The target is an ead/Ea22-like family protein from Cronobacter. Its binding site runs along two helices and the loop between them, where a strip of nonpolar side chains is bordered by histidines and charged residues.

Target sequence: MSNTAKLRAVPRHSVDGYGRQDISYNDPEGEFVFYSDYEALKDALEAAHKRIAELEESHAQVIQARDFYKRANEAAMKSTAKLEASHEKLRDAMAAIHNTIRMDGLNAPLAAIMSRAKRAHEESAAVAGINLETGGE

The starting design is a 70-residue minibinder with two helices: DDELEELLEQLDIFKEITDELQKRVHKNKKKGKDKGGEEEEAKELNILSTQFFALVKEVYKIIKKKRKKR

Predicted starting complex, target first:
């Protein structure tokens, strides 16, 4: 080991003949470690695993929240666009019917006028029903 | 003819009301209004379209009556 004090590396030692009388400290080819150094590494590994699990859970929660807000925003934008389109369709029907009556007078094509007004009314009602009054009449 | 002119004036009023509702929808969108405001706008639009359809039915009746006479 080239370092002298790093707790990340577990120091190794050797003991002669299993007699426990001769300890060679900091032997990179040693077969033994102090139990206290083993316990420190074990505790650090357990802490790292716990931290990884906490980060994985936090990351999953962030992904869930992101996906929820993305879907909610897309739904809100789609709902606004439908309402804006419904306004335009109704306004177009009013203008077209007004102009037809003004131009044709008593000769106005009544079936076409009624059909157009009915369609615009039905489309507006559909948007209002999409508006969560789903049992709407 | 005078009845038709009155109905045309009422159609113009409905068009103006529709324009004001559309402006309000655009304004609420820019303020970040929630869906509660949008639901109310949709209900108001449906009420207006119901009244418009009723007005068109009156136009139908008036023209039919006038064609019958001559």
């Amino acid at each position: 080991m080239s370092n002298t004090a790093k707790l990340r590396a577990v120091p190794r030692h050797s003991v002669d003949g299993y007699g426990r009388q001769d300890i060679s400290y900091n032997d990179p080819e040693g077969e033994f470690v102090f139990y206290s150094d083993y316990e420190a590494l074990k505790d650090a590994l357990e802490a790292a695993h716990k931290r990884i699990a906490e980060l994985e859970e936090s990351h999953a929660q962030v992904i869930q929240a992101r996906d929820f807000y993305k879907r909610a925003n897309e739904a809100a934008m789609k709902s606004t666009a439908k309402l804006e389109a419904s306004h335009e369709k109704l306004r177009d029907a009013m203008a077209a019917i007004h102009n037809t009556i003004r131009m044709d007078g008593l000769n106005a094509p009544l079936a076409a006028i009624m059909s157009r007004a009915k369609r615009a009314h039905e489309e507006s009602a559909a948007v209002a029903g999409i508006n969560l009054e789903t049992g709407g009449e | 003819d005078d009845e038709l002119e009155e109905l045309l004036e009422q159609l113009d009023i409905f068009k103006e009301i529709t324009d004001e509702l559309q402006k309000r929808v655009h304004k609420n969108k820019k303020k970040g209004k929630d869906k509660g405001g949008e639901e109310e706008e949709a209900k108001e639009l449906n009420i207006l379209s119901t009244q418009f359809f009723a007005l068109v039915k009156e136009v139908y009746k008036i023209i039919k009556k006038k064609r019958k006479k001559r």

All structures and binding outcomes here are computer predictions, not measurements. Residues numbered 70 or below belong to the binder, and higher numbers belong to the target.

The binder's first helix follows target residues H87, R91, M94 and H98. Its second lays F52, F53 and V56 across the nonpolar strip around I97, M114 and A117, while E38 and R67 make hydrogen bonds at opposite ends of the site. Each design is made from, and compared with, the current lead, initially the starting sequence.

## Design 1: K35Y and E38D

Together, K35Y and E38D are predicted to be harmless, and the current lead stays. Neither residue at position 35 steadily touches the target. The shorter D38 loses glutamate's contact with S79 but still hydrogen-bonds to T80 and rests against L83, which appears sufficient.

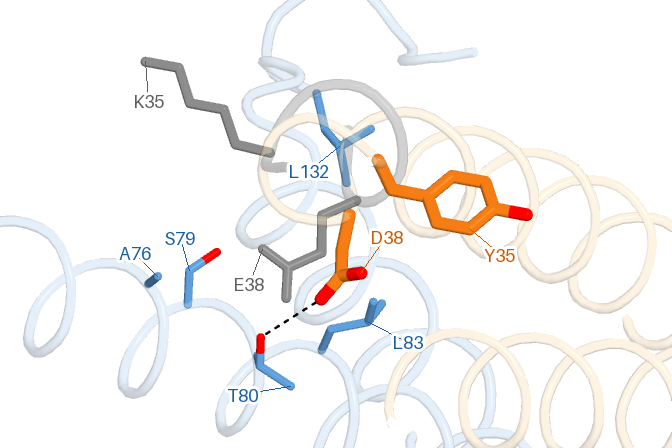
E38D and K35Y are shown with target S79, T80 and L83, with old side chains gray, new ones orange and target residues blue. These views use one predicted model apiece and draw its polar contacts as dashes; the text counts only contacts that most of the models share.

## Design 2: E38K and R67E

With E38K and R67E, computed binding goes down sharply, and both are discarded. E38 had hydrogen-bonded to S79 and T80, and R67 to the backbone of L106 and A108. The edited binder cannot be placed reliably, so its contacts are unknown. The charge reversals may disrupt both ends of the interface, but either could dominate.

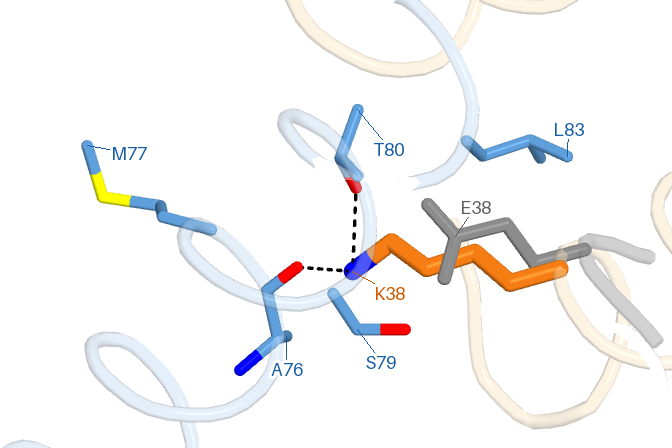
E38K is shown with target S79, T80 and L83.

## Design 3: T18S and L21H

T18S and L21H leave predicted affinity about the same and are not kept. Serine trades threonine's packing against R91 for hydrogen bonding to H87 and contact with M94, perhaps an even exchange. H21 lies against H87, as leucine did.

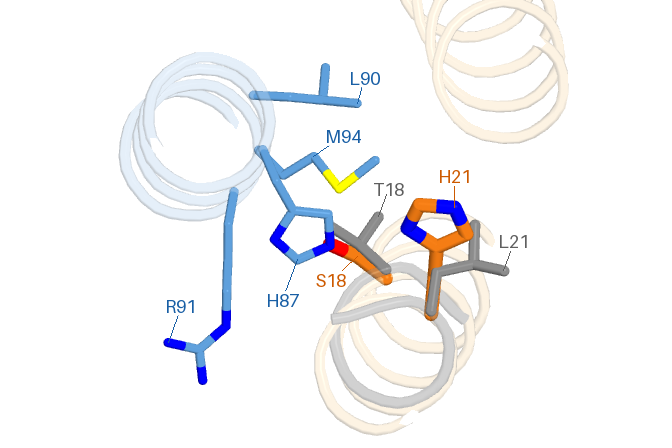
T18S and L21H appear beside target H87, R91 and M94.

## Design 4: Q22H and K43N

The pair Q22H and K43N is predicted to be harmful and is dropped. Q22 packed against H87, whereas the less flexible histidine only grazes that region. Position 43 goes from no steady contact to brushing A128. Elsewhere, binder S49 loses its hydrogen bond to S124. The fit seems looser, though neither edit can be singled out.

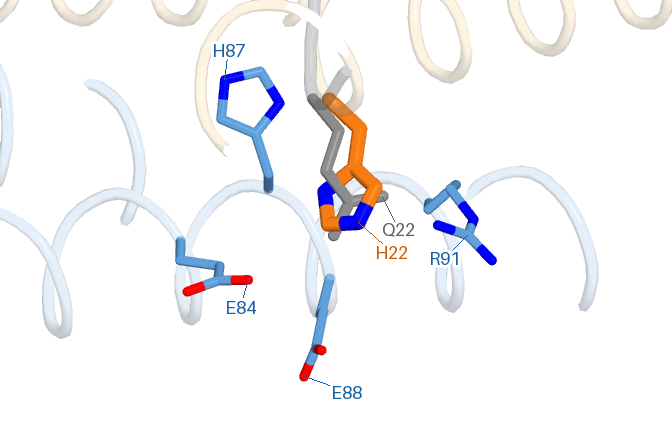
Q22H is drawn with target E84, H87, E88 and R91.

## Design 5: F53Y and V56L

Predicted affinity decreases greatly with F53Y and V56L, so the current lead stands. Tyrosine retains phenylalanine's contacts with M114, A117 and K118 but loses H121. Leucine retains I97, I113 and M114 but loses A117. Both edits add bulk, suggesting that this closely packed patch has little spare room.

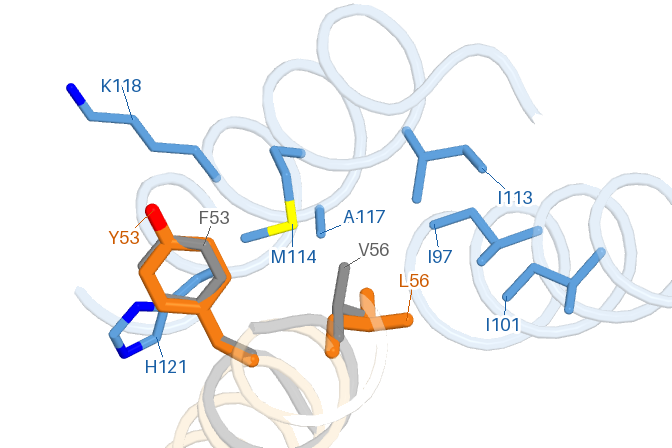
F53Y and V56L are shown among target I97, M114, A117 and H121.

## Design 6: T18L and Y60V

With T18L and Y60V, computed binding goes up, and this becomes the current lead. T18 packed only against R91, while leucine also reaches H87 and L90, plausibly covering more nonpolar surface. V60 touches L110 and M114 just as tyrosine did, so those contacts need no ring. Either edit could supply the gain.

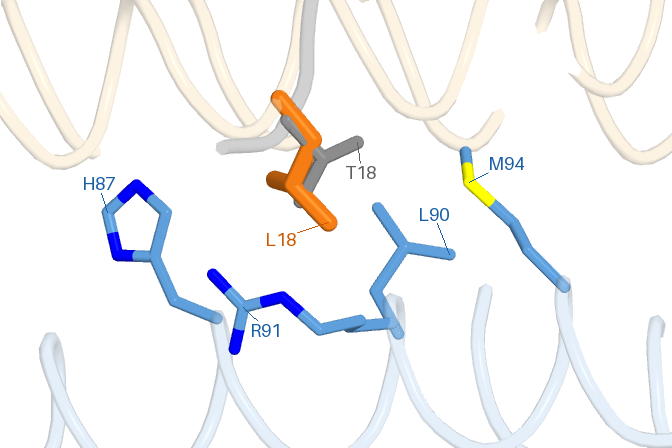
T18L appears with target H87, L90, R91 and M94.

## Design 7: L11I and N46L

L11I and N46L are predicted to be helpful together, and both join the current lead. I11 keeps leucine's contact with H98 and adds M94. N46 had hydrogen-bonded to S124 and the backbone of A125. Leucine gives up those bonds, still packs against S124, A125 and I130, and adds A128. Broader nonpolar packing at one or both positions may outweigh the lost bonds.

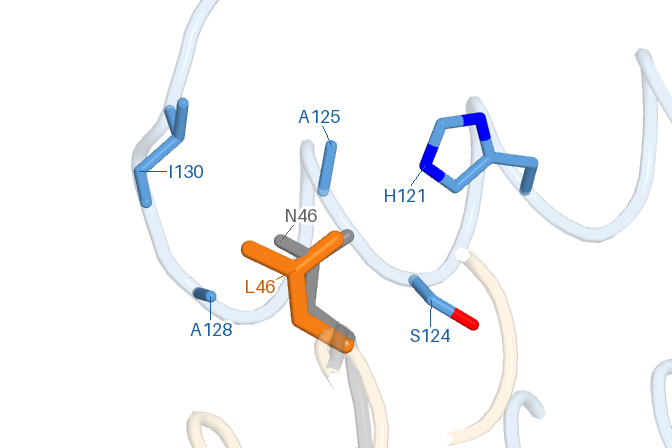
N46L is shown beside target S124, A125, A128 and I130.

## Design 8: Q22E and F52M

After Q22E and F52M, predicted affinity decreases steeply, and neither is kept. E22 exchanges packing against H87 for a salt bridge to R91. F52 sat against A93, M94 and I97, while methionine keeps M94 but shifts to L90 and A117. A flexible chain may fill this central space less well than a flat ring, although this design cannot separate the edits.

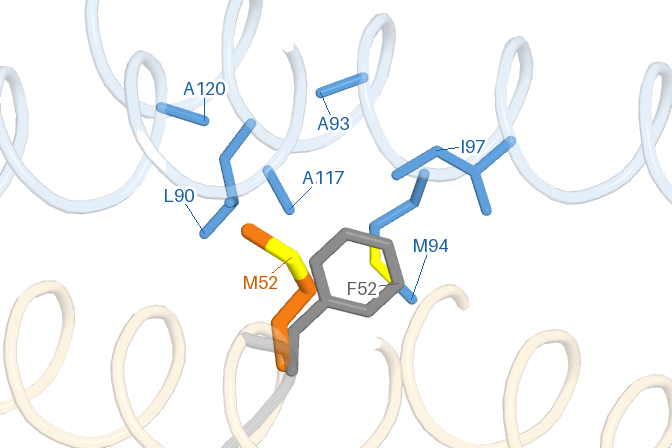
F52M is drawn among target L90, A93, M94, I97 and A117.

## Design 9: K15I and V25R

Computed binding holds steady with K15I and V25R, and the current lead is unchanged. I15 adds R91 to lysine's contact with M94. R25 still touches L83 and forms a salt bridge to E84, but binder K29 loses its own bridge there, so one charge pair may simply replace another.

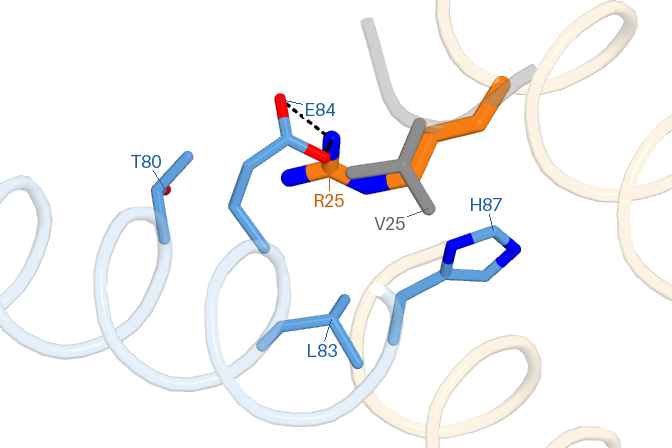
V25R appears with target T80, L83, E84 and H87.

## Design 10: Q22E and V25R

Combining Q22E with V25R is predicted to be harmless, and neither is adopted. E22 keeps H87 and pairs with R91, while R25 leaves L83 to pair with E84. Salt bridges often yield little because water already accommodates the separate charges well. Tolerance of Q22E here points toward F52M as the problem in design 8.

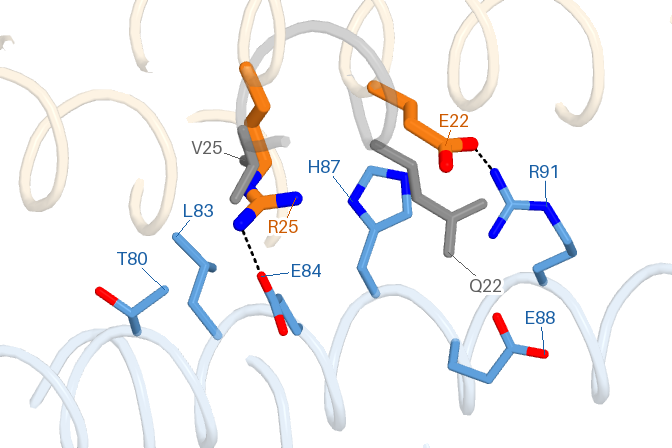
Q22E and V25R are shown with target L83, E84, H87 and R91.

## Design 11: D12Q and K15I

D12Q and K15I make little difference to predicted affinity and are set aside. Glutamine loses aspartate's hydrogen bond to H98 and only skims that residue, while I15 extends from M94 to R91 and A95. The effects may cancel, or both may be small.

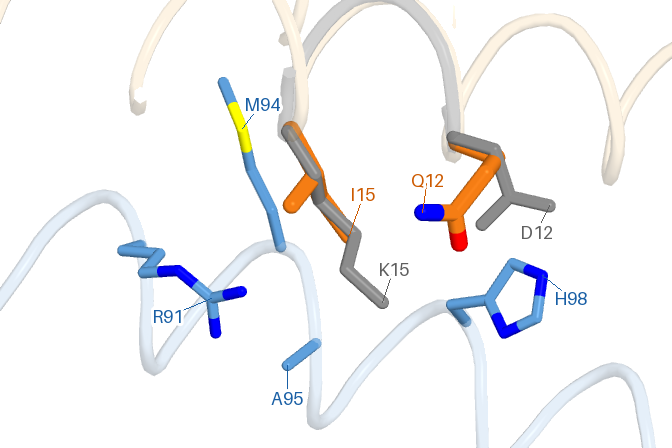
D12Q and K15I appear alongside target R91, M94, A95 and H98.

## Design 12: L46V and F52I

L46V with F52I is predicted to be very harmful, and the pair is discarded. Valine retains A128 but loses S124, A125 and I130. I52 touches L90 and M94 but, like methionine earlier, loses A93 and I97. That repeated pattern suggests the ring matters, though shortening residue 46 may also contribute.

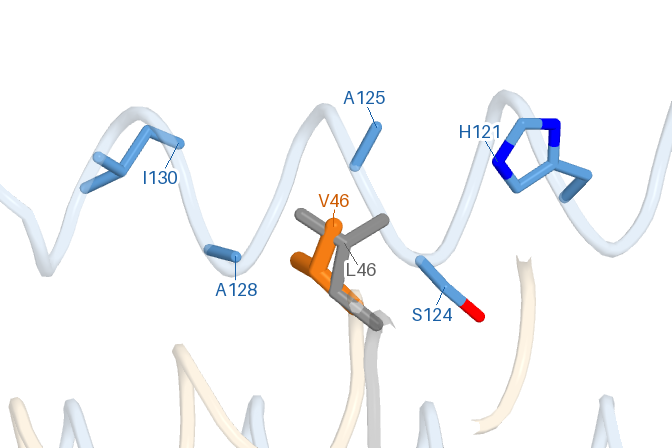
L46V is drawn with target S124, A125, A128 and I130.

## Design 13: L46Q and F53L

With L46Q and F53L, computed binding is essentially unchanged, so the current lead remains. Glutamine preserves leucine's contacts from S124 to I130, suggesting that reach matters more here than a purely nonpolar side chain. L53 loses M114 but still meets A117, K118 and H121 without a ring.

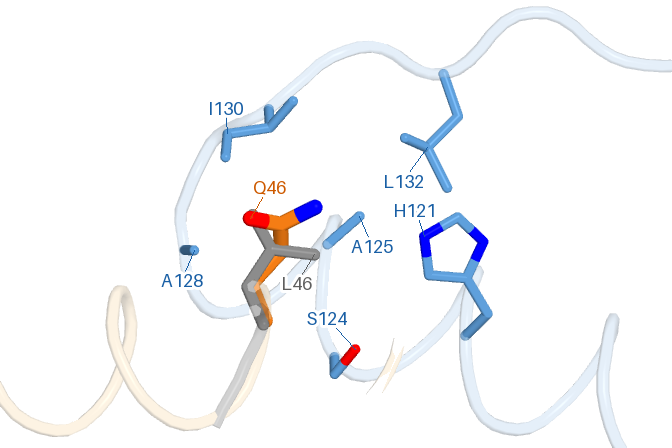
L46Q is shown near target S124, A125, A128 and I130.

## Design 14: K15I and K43R

K15I and K43R are predicted to be harmless but are not carried forward. Position 15 touches M94 before and after, and neither positive side chain at 43 settles against the target. With such similar contacts, there seems little to gain.

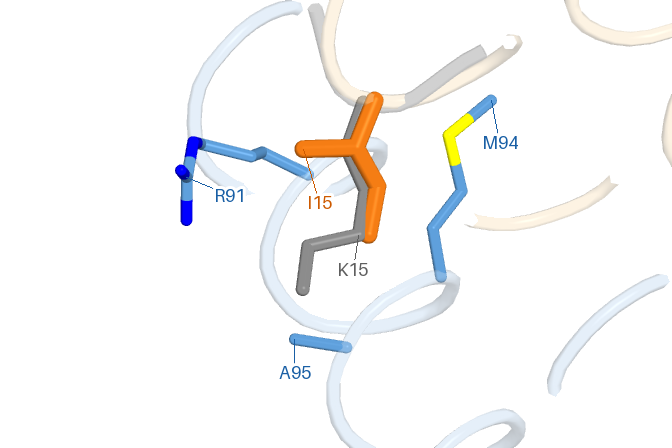
K15I appears beside target R91, M94 and A95.

## Design 15: H26N and R70I

Predicted affinity stays level after H26N and R70I, and the current lead holds. Position 26 loses a glancing contact with E84, while the binder's last residue only brushes L106 in either form. Both positions appear peripheral.

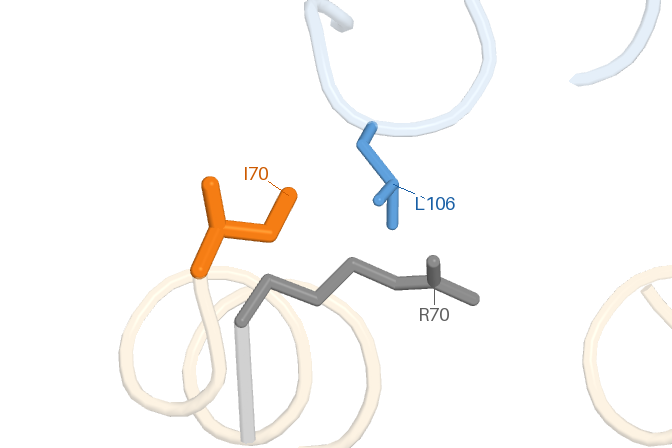
R70I is drawn with target L106.

## Design 16: L18S and Q22E

L18S and Q22E leave computed binding about where it was, and neither is retained. Serine gives up leucine's contacts with H87, L90 and R91 and touches M94, while E22 leaves H87 to pair with R91. Binder L21 and L48 pick up H87 and L90, respectively. These contacts may compensate, or L18 may contribute less than design 6 suggested.

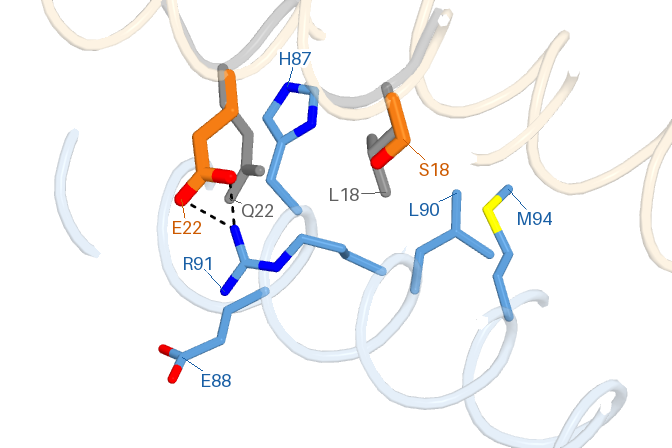
L18S and Q22E are shown with target H87, L90, R91 and M94.

## Design 17: L8V and L45T

The edits L8V and L45T are predicted to be harmless, leaving the current lead in place. The smaller V8 still reaches H98, I101 and R102. T45 loses leucine's packing against S86 and S124 but stays on H87 and adds a hydrogen bond to it, possibly offsetting the loss.

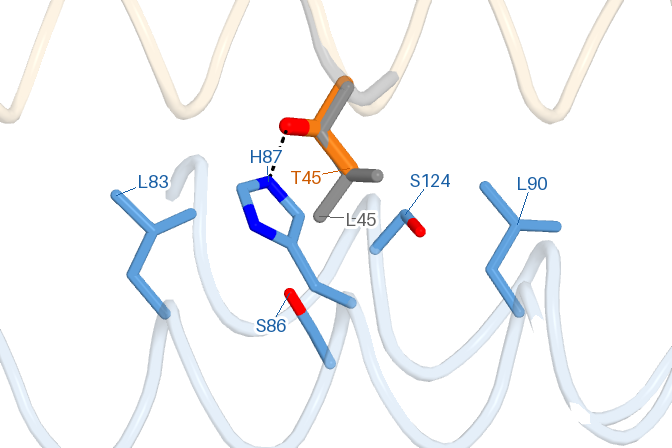
L45T appears with target S86, H87, L90 and S124.

## The final design

The best overall is design 7, which carries L11I, T18L, N46L and Y60V. Its predicted binding is far better than that of the starting design.

Final sequence: DDELEELLEQIDIFKEILDELQKRVHKNKKKGKDKGGEEEEAKELLILSTQFFALVKEVVKIIKKKRKKR

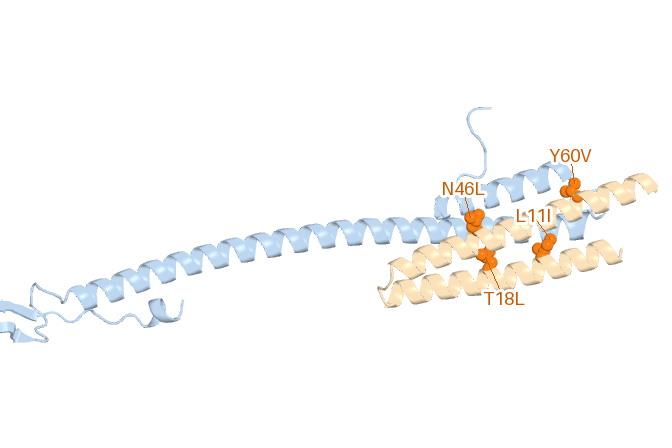
The final complex shows the target in pale blue and the binder in pale orange, with side chains that differ from the start as orange spheres.

## What this target wants

The predictions favor a closely fitted nonpolar center, with binder F52 against target A93, M94 and I97, and F53 and V56 beside it. Phenylalanine looks preferable at 52, since both designs replacing it fare far worse. Position 53 accepts leucine, but enlarging 53 and 56 together is strongly disfavored.

Around that center, the favored combination has I11 against M94 and H98, L18 along H87 to R91, V60 on L110 and M114, and L46 spanning S124 to I130. These edits arrive in pairs, so their individual value is uncertain. Position 46 appears to need the reach of leucine or glutamine, while 18 tolerates serine, at least alongside Q22E.

At the ends, the predictions favor an acidic residue at 38 bonding to T80 and arginine at 67 bonding to the target's loop. They argue against reversing both charges, and against combining Q22H with K43N. Extra salt bridges to E84 or R91 bring no clear gain in predicted affinity.